# Fitting an antibody Fv to the toxin RelE

This site on the bacterial addiction module toxin RelE poses a mixed chemical problem. Exposed tyrosines and aliphatic side chains lie near acidic and basic groups, so a binder must cover nonpolar surface while giving polar atoms partners to replace water.

Target: MYMAWRIEYSAEAFATLRRIPANLARTIRGKVERLAADPYAPNNNVRALKGRSGYRLRVGNWRVLYELRGDALLVHVMAVAPRGGAYD

Starting design: VH: QVQLVQSGAEVKKPGSSVKVSCKASGGNIRSKLVHWVRQAPGQGLEYLGYIDIYFGGANYNEKFKGRVTITADKSTSTAYMELSSLRSEDTAVYYCARYVPTPSETVTLYWGQGTMVTVSS VL: DVVMTQSPLSLPVTLGQPASISCRSSQSLVSTYGINYLYWFQQRPGQSPRRLIYKASNRDSGVPDRFSGSGSGTDFTLKISRVEAEDVGVYYCMQDIQTLWTFGQGTKLEIK

Predicted starting complex, target first:
Amino acid sequence: MYMAWRIEYSAEAFATLRRIPANLARTIRGKVERLAADPYAPNNNVRALKGRSGYRLRVGNWRVLYELRGDALLVHVMAVAPRGGAYD
Amino acid sequence: QVQLVQSGAEVKKPGSSVKVSCKASGGNIRSKLVHWVRQAPGQGLEYLGYIDIYFGGANYNEKFKGRVTITADKSTSTAYMELSSLRSEDTAVYYCARYVPTPSETVTLYWGQGTMVTVSS
Amino acid sequence: DVVMTQSPLSLPVTLGQPASISCRSSQSLVSTYGINYLYWFQQRPGQSPRRLIYKASNRDSGVPDRFSGSGSGTDFTLKISRVEAEDVGVYYCMQDIQTLWTFGQGTKLEIK
């Protein structure tokens, strides 16, 4: 049985999750938890970032920017941002 | 049991390119990242970059000024590192490395055997 | 970029005596969850590198208990309690806080 990957949120990502409506934050955290069960499972909402390391997971009009760290089987969430932001 | 097997040694002229392969086989590898590191004779370790062989995303050390290209073939679990516009200071052993789960539920780092690339006129 | 600085660069040691290697980073290597992304590697003559210590203080599988790592944030230390002949080689610290690695310059350990 596969163990889920660990999840860490950056200070920036934590701050954003505290600022947005609680139901949206809960939805985003739930999607990240599902991602961490197997980050390589087929997922139409996942794309590699252009010109930098990492990936983005689409959640409605929001994007979760993350990295995969193989040394710990870790999903490191770098930022949570609305569509069309600096990470779009 | 995991094995990382790299392509053989190469001798190249300045200005040419070299492409080194790294094939993973065996074992239960859940991380798809392949890291590339080089070491010039008598010198320290120098990081080149990595690729996620499943998603194809690569990232590079800026020092190499776009001379490094890292690619992968996920169907064969093989990563490639290409270094162009070779100079004599690019003479080095080139290593690939991947994280592998251990029986003790930790993750350790396996290294390929290294590929000697010699750049000489 | 995260710069890793090792000290000393050359370390002659008498067999059976302790050895200590320092590594300092230009930026903190600790995550918001308190994990230090600092690693120690050993490279014996003619061999590929081998990881000794992960996350600052944890020994890798098969690494003798005479090796220990300590430190947090920007200052880290690798200690060998009693140096043996097989410990000859070059030791590197490495950071992985931002997924692009950087290595220290290396410390060459020799038996005097």
């Amino acid at each position: 049985m596969y163990m889920a990957w660990r999840i860490e949120y950056s200070a920036e990502a934590f701050a954003t999750l505290r600022r947005i409506p609680a139901n949206l934050a809960r939805t985003i955290r739930g999607k990240v938890e599902r991602l961490a069960a197997d980050p390589y499972a087929p997922n139409n909402n996942v794309r590699a970032l252009k010109g930098r390391s990492g990936y983005r997971l689409r959640v409605g009009n929001w994007r979760v920017l993350y990295e995969l760290r193989g040394d710990a089987l870790l999903v490191h969430v770098m930022a949570v941002a609305p569509r069309g932001g600096a990470y779009d | 049991q995991v094995q990382l097997v790299q392509s053989g040694a190469e001798v190249k002229k300045p200005g040419s390119s070299v492409k080194v392969s790294c094939k993973a086989s065996g074992g239960n590898i859940r991380s798809k990242l392949v890291h590339w590191v080089r070491q010039a004779p008598g010198q320290g370790l120098e990081y080149l970059g990595y690729i996620d062989i499943y998603f194809g995303g690569a990232n590079y050390n800026e020092k190499f000024k776009g001379r490094v290209t890292i690619t992968a073939d996920k169907s064969t679990s093989t990563a490639y590192m290409e270094l162009s516009s070779l100079r004599s200071e690019d003479t080095a052993v080139y290593y690939c490395a991947r994280y592998v789960p251990t029986p003790s539920e930790t993750v350790t780092l396996y290294w390929g055997q290294g590929t000697m690339v010699t750049v000489s006129s | 970029d995260v710069v890793m600085t090792q000290s000393p660069l050359s370390l002659p040691v008498t067999l059976g005596q302790p050895a200590s290697i320092s590594c300092r980073s230009s930026q903190s290597l600790v995550s918001t969850y308190g994990i230090n992304y600092l690693y120690w590697f050993q490279q014996r003559p003619g061999q590929s590198p081998r990881r000794l210590i992960y996350k600052a203080s944890n020994r890798d599988s098969g690494v003798p208990d005479r090796f220990s790592g300590s430190g947090s944030g920007t200052d880290f230390t690798l200690k060998i309690s009693r140096v043996e002949a097989e410990d000859v080689g070059v030791y590197y610290c490495m950071q992985d806080i931002q997924t692009l690695w950087t290595f220290g310059q290396g410390t060459k350990l020799e038996i005097k």

All structures and outcomes here are computed predictions, and none has been checked by experiment. Binder residues are labelled VH or VL and numbered sequentially along each chain, without an antibody numbering scheme. Each candidate is built on and compared with the running best, initially the starting design.

## Candidate 1

Q: Would you expect VH Leu33Thr to help this binder engage the target?

A: No, it is predicted to hinder engagement greatly. This CDR-H1 leucine only grazes target Tyr40, Tyr55 and Leu68, yet threonine leaves no reliably modelled complex. Such light contacts do not explain so large a loss.

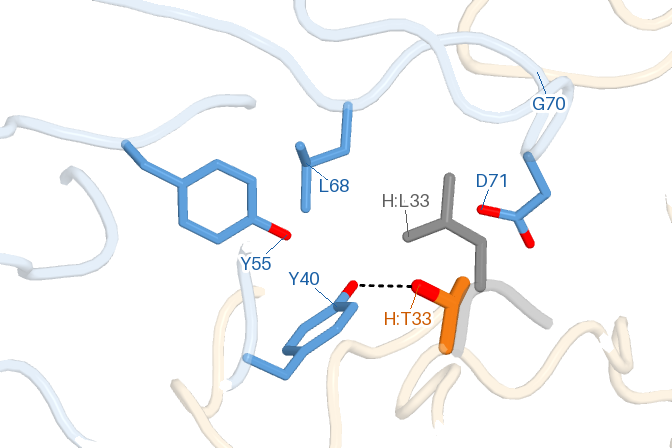
VH Leu33Thr near target Tyr40, Tyr55 and Leu68, with the old side chain gray, the new one orange and target residues blue. The close-ups each come from a single predicted structure, whose polar contacts are dashed; a bond that most other predictions lack is treated as absent in the text.

## Candidate 2

Q: The budget covers only variants that improve binding. Does VH Tyr99Arg/VL Thr32Tyr qualify?

A: It doesn't; predicted binding falls steeply. VH Tyr99 in CDR-H3 rests against target Gly70 and Asp71, while VL Thr32 in CDR-L1 meets target Ala11. The variant cannot be placed with confidence, and either mutation could be responsible.

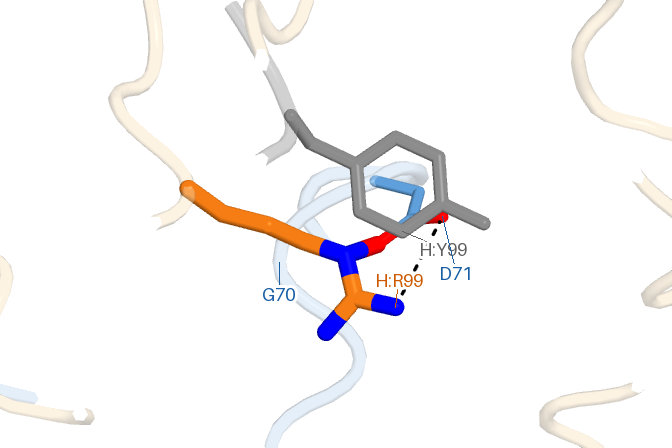
VH Tyr99Arg beside target Gly70 and Asp71.

## Candidate 3

Q: In what direction, if any, would VH Phe55Leu move binding?

A: Downward, by prediction. This CDR-H2 phenylalanine nestles among target Tyr40, Val46 and Tyr55; with leucine, the binding geometry is uncertain. A broad, flat ring probably covers this aromatic patch better than a smaller, branched side chain.

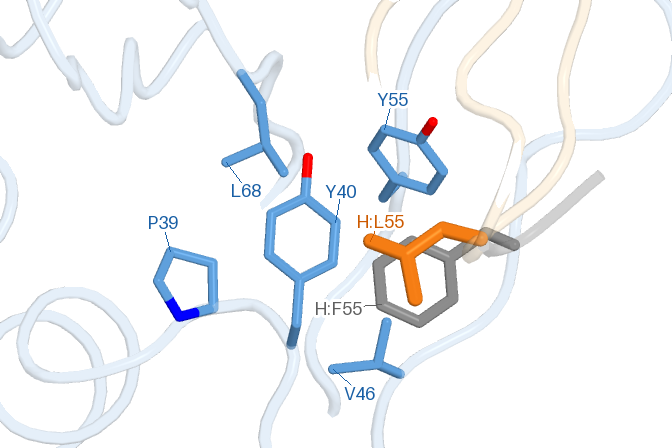
VH Phe55Leu among target Tyr40, Val46 and Tyr55.

## Candidate 4

Q: Does VH Asp52Trp/Tyr99Leu improve complementarity at the interface?

A: No, predicted binding is far worse. VH Asp52 in CDR-H2 hydrogen-bonds to target Tyr40 and Tyr55, and VH Tyr99 covers target Gly70 and Asp71. No dependable complex emerges without them. Tryptophan cannot accept hydrogen bonds as aspartate does, though its effect is not isolated here.

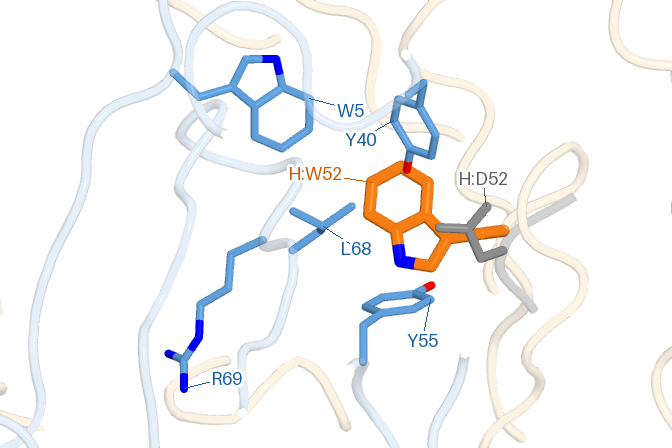
VH Asp52Trp, overlaid on the earlier design's pose, near target Tyr40 and Tyr55.

## Candidate 5

Q: Which label fits VH Gly57Thr: beneficial, detrimental or neutral?

A: Beneficial, with a large predicted gain. Glycine at this CDR-H2 position has no lasting target contact, whereas threonine hydrogen-bonds to target Tyr55. Elsewhere, VL Arg51 gains a salt bridge to target Asp71, and VL Asp96 no longer crowds that like charge. Better polar pairing plausibly outweighs some packing lost by VH Arg30 and Asp52. This becomes the running best.

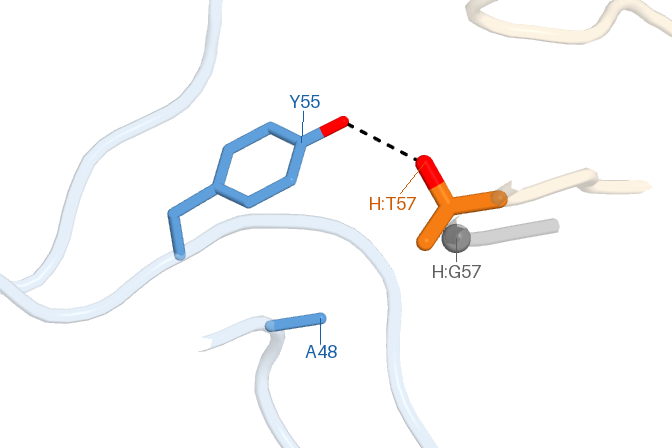
VH Gly57Thr beside target Ala48 and Tyr55.

## Candidate 6

Q: Would you expect VH Asp52Ser/Asn59Thr to help engagement?

A: No, it is expected to hinder engagement severely. In CDR-H2, VH Asp52 hydrogen-bonds to target Tyr40 and VH Asn59 touches target Ser53. The variant has no trustworthy placement. Losing the carboxylate may matter, but the two effects cannot be separated.

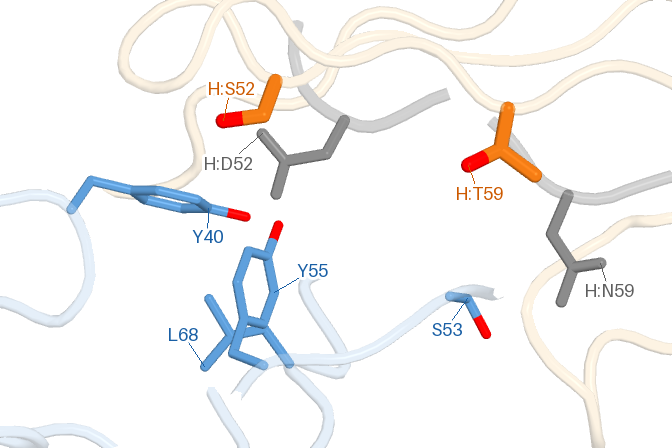
VH Asp52Ser/Asn59Thr near target Tyr40, Ser53 and Tyr55.

## Candidate 7

Q: If only improved binding earns a place, does VH Leu33Ile/Tyr99Glu qualify?

A: It doesn't; computed binding drops sharply. VH Leu33 now lies against target Arg69, and VH Tyr99 against target Gly70 and Asp71. The new contacts cannot be modelled reliably. Glutamate might repel target Asp71, and isoleucine's branching near the backbone might also fit poorly.

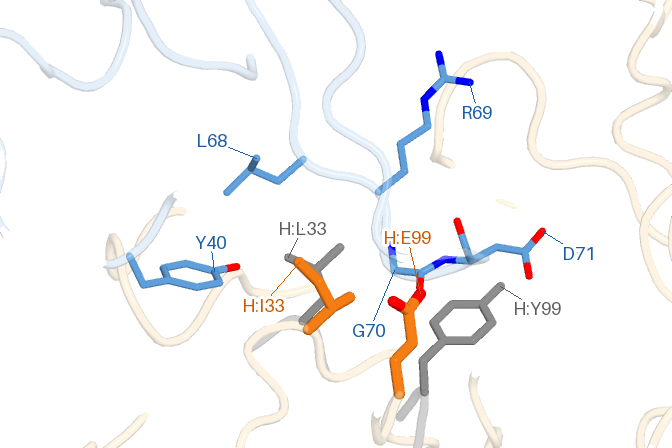
VH Leu33Ile/Tyr99Glu, overlaid on the earlier design's pose, near target Arg69, Gly70 and Asp71.

## Candidate 8

Q: Which way, if any, would VH Ile29Phe/Pro101Ala move binding?

A: Upward, in the prediction. Neither residue at VH 29 in CDR-H1 holds a target contact. In CDR-H3, alanine just brushes target Leu73, where proline makes no consistent contact. VH Arg30 regains packing with target Tyr2, while VL Tyr37 loses packing with target Glu8. These shifts explain little, so altered loop shape is only a guess. Both mutations join the running best.

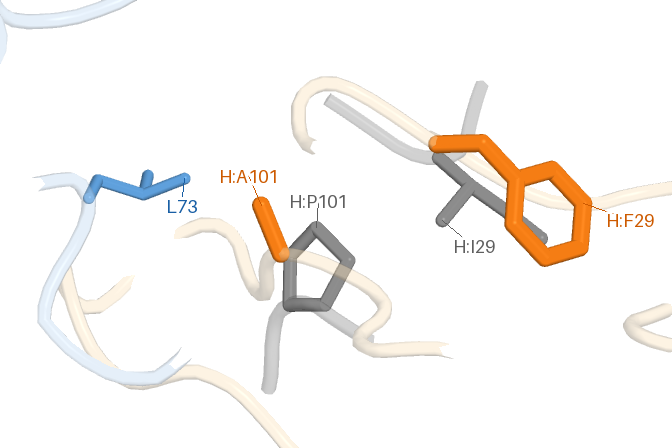
VH Ile29Phe/Pro101Ala with target Leu73.

## Candidate 9

Q: Does VH Phe55Leu improve complementarity in this updated background?

A: No, modelled binding worsens greatly. Phenylalanine spans target Tyr40, Val46 and Tyr55, but leucine reaches only target Tyr55. Together with candidate 3, this suggests that hydrophobicity alone is insufficient and that the ring's breadth matters.

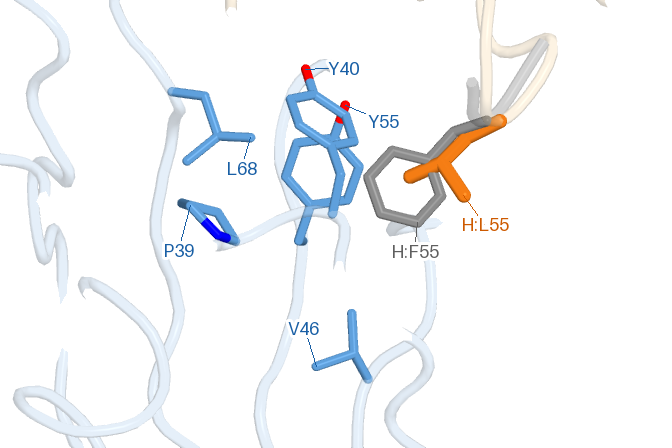
VH Phe55Leu facing target Tyr40, Val46 and Tyr55.

## Candidate 10

Q: Is VL Tyr33Arg beneficial, detrimental or neutral?

A: Neutral; predicted binding is about the same. This CDR-L1 tyrosine lies along target Glu8 and Tyr9, hydrogen-bonding to the latter's backbone. Arginine still meets target Glu8 and bonds to the backbone of target Ile7 instead. Either donor apparently suits this strand. The running best keeps tyrosine.

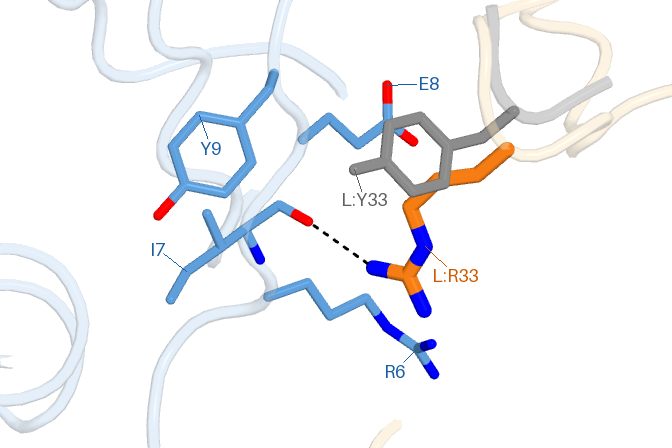
VL Tyr33Arg along target Ile7, Glu8 and Tyr9.

## Candidate 11

Q: Should VH Val107Phe help the binder engage its target?

A: No, it is predicted to hinder engagement badly. This CDR-H3 valine fits against target Asp71 and Leu73, and phenylalanine yields no convincing bound arrangement. The ring is probably too bulky for the space beside this target loop.

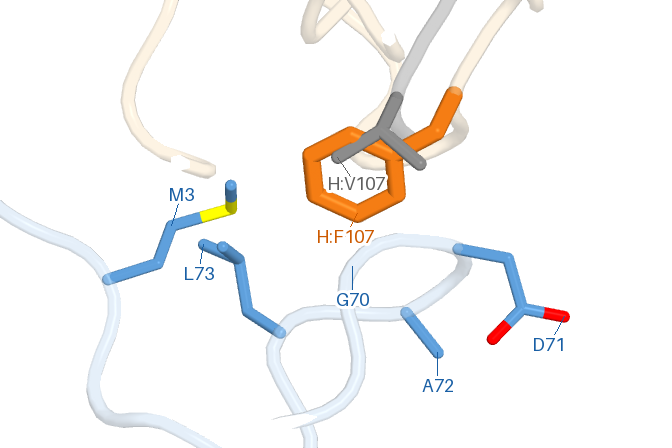
VH Val107Phe beside target Asp71, Ala72 and Leu73.

## Candidate 12

Q: With a budget only for improvements, does VH Asp52Tyr qualify?

A: It doesn't; predicted binding goes far down. Aspartate hydrogen-bonds to target Tyr40 and Tyr55, while tyrosine leaves the complex uncertain. This time the position changes alone, supporting the inference that these target tyrosines favor a compact carboxylate as a partner.

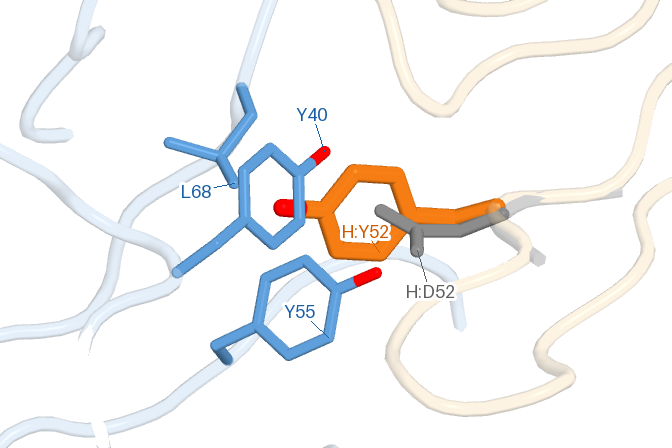
VH Asp52Tyr, overlaid on the earlier design's pose, near target Tyr40, Tyr55 and Leu68.

## Candidate 13

Q: In what direction, if any, would VL Asp96Tyr move binding?

A: Upward, as modelled. In the running best, this CDR-L3 aspartate again sits near the like charge of target Asp71. Tyrosine keeps the bond from its own backbone to target Arg69, lies against target Arg69 and Asp71, and hydrogen-bonds to the backbone of target Gly70. Relieved repulsion and fuller packing probably both contribute. The mutation joins the running best.

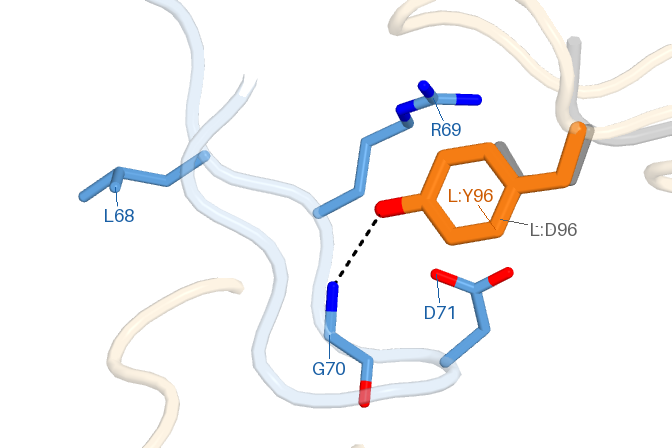
VL Asp96Tyr beside target Arg69, Gly70 and Asp71.

## Candidate 14

Q: Does VH Lys32Pro/Glu105Gly improve complementarity?

A: No, computed binding is much worse. In CDR-H1, proline retains lysine's contact with target Tyr40. In CDR-H3, glycine scarcely reaches target Met3, which glutamate rests against. VL Tyr37 also loses packing with target Asp71. Proline restricts a backbone and glycine loosens it, so either could disturb its loop.

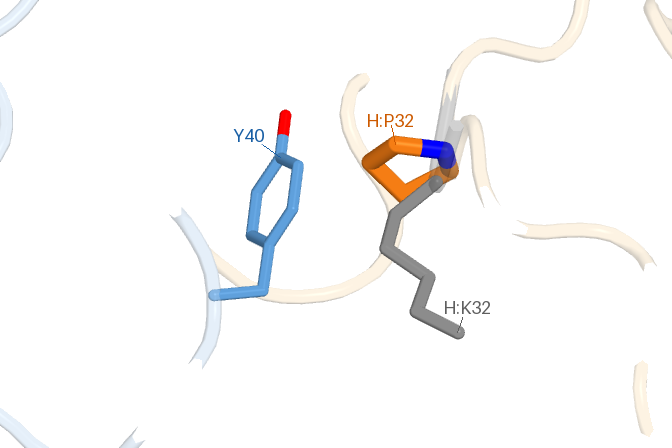
VH Lys32Pro beside target Tyr40.

## Candidate 15

Q: Which label suits VL Thr32Ser: beneficial, detrimental or neutral?

A: Neutral, by prediction. Threonine hydrogen-bonds to the backbone of target Tyr9 and touches target Ser10 and Ala11. Serine only skims target Tyr9 and Phe14, suggesting that the original contacts add little net benefit. The running best keeps threonine.

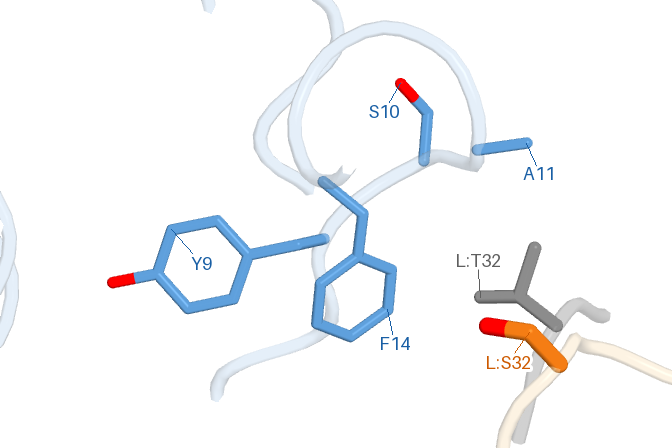
VL Thr32Ser near target Tyr9, Ser10, Ala11 and Phe14.

## Candidate 16

Q: Would you expect VH Arg30Pro to help engagement?

A: No, predicted engagement seems unaffected. This CDR-H1 arginine touches target Tyr2 and Leu73 and hydrogen-bonds to the backbone of target Met3. Proline keeps only the leucine contact, and VH Asp52 loses its bond to target Tyr55. A new bond from the VH Lys32 backbone to target Tyr40 may compensate. The mutation is not carried forward.

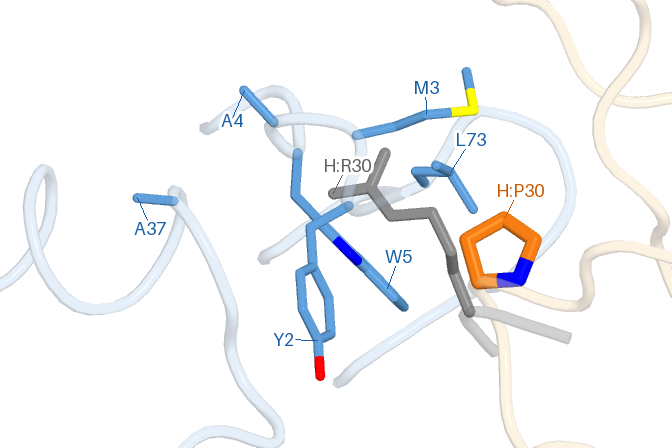
VH Arg30Pro near target Tyr2, Met3 and Leu73.

## Candidate 17

Q: Only improved binding justifies the expense. Does VH Tyr54Arg/VL Thr99Leu qualify?

A: It doesn't; predicted binding falls heavily. In CDR-H2, arginine preserves contact with target Tyr40 and adds a hydrogen bond to the backbone of target Pro39. In CDR-L3, leucine keeps threonine's contact with target Glu67 but loses target Ser53. VH Asp52 also loses its bond and packing with target Tyr40. That disruption may explain the drop, though neither mutation can be singled out.

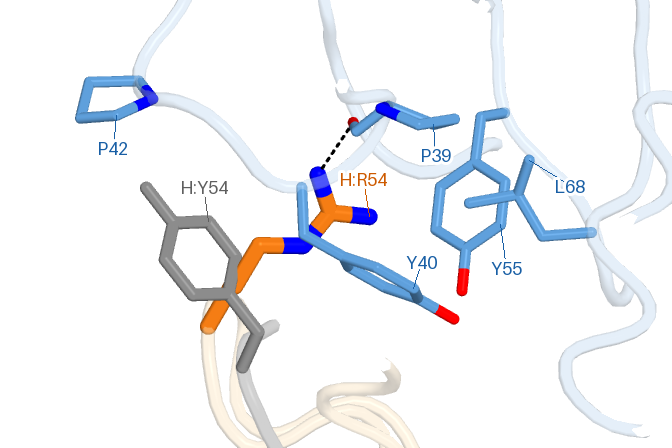
VH Tyr54Arg near target Pro39, Tyr40 and Pro42.

## What this target wants

The overall best is candidate 13, which carries VH Ile29Phe/Gly57Thr/Pro101Ala and VL Asp96Tyr. Its interface is confidently modelled, and it ranks far above the start in predicted binding.

Final design: VH: QVQLVQSGAEVKKPGSSVKVSCKASGGNFRSKLVHWVRQAPGQGLEYLGYIDIYFGTANYNEKFKGRVTITADKSTSTAYMELSSLRSEDTAVYYCARYVATPSETVTLYWGQGTMVTVSS VL: DVVMTQSPLSLPVTLGQPASISCRSSQSLVSTYGINYLYWFQQRPGQSPRRLIYKASNRDSGVPDRFSGSGSGTDFTLKISRVEAEDVGVYYCMQYIQTLWTFGQGTKLEIK

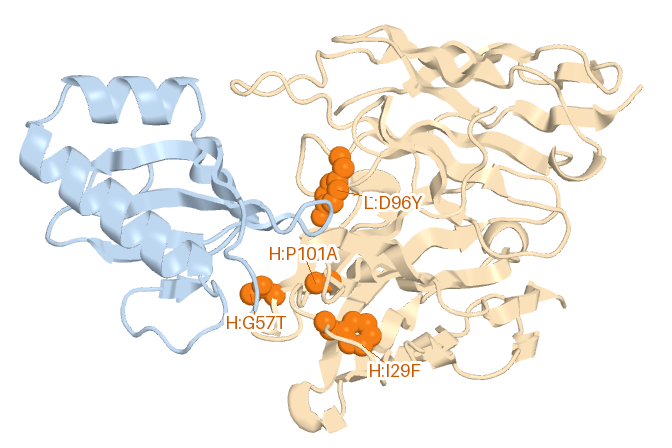
The whole final complex, with the target pale blue, the binder pale orange and side chains that differ from the start as orange spheres.

At target Tyr40, Val46 and Tyr55, the predictions favor an aromatic ring at VH 55, a compact carboxylate at VH 52 and threonine at VH 57, although that threonine's hydrogen bond is not among the final model's steady contacts. Nearby, they favor keeping VH Leu33.

Around target Arg69 to Leu73, they favor a small hydrophobic side chain at VH 107 and tyrosine over aspartate at VL 96. Keeping VH Tyr99 and adopting VH Phe29 and Ala101 are supported only by paired mutations. VH 30, VL 32 and VL 33 tolerate the single replacements tried, without gain.

The predictions argue against shrinking VH Phe55, adding bulk at VH 52 or VH 107, and placing negative charge beside target Asp71.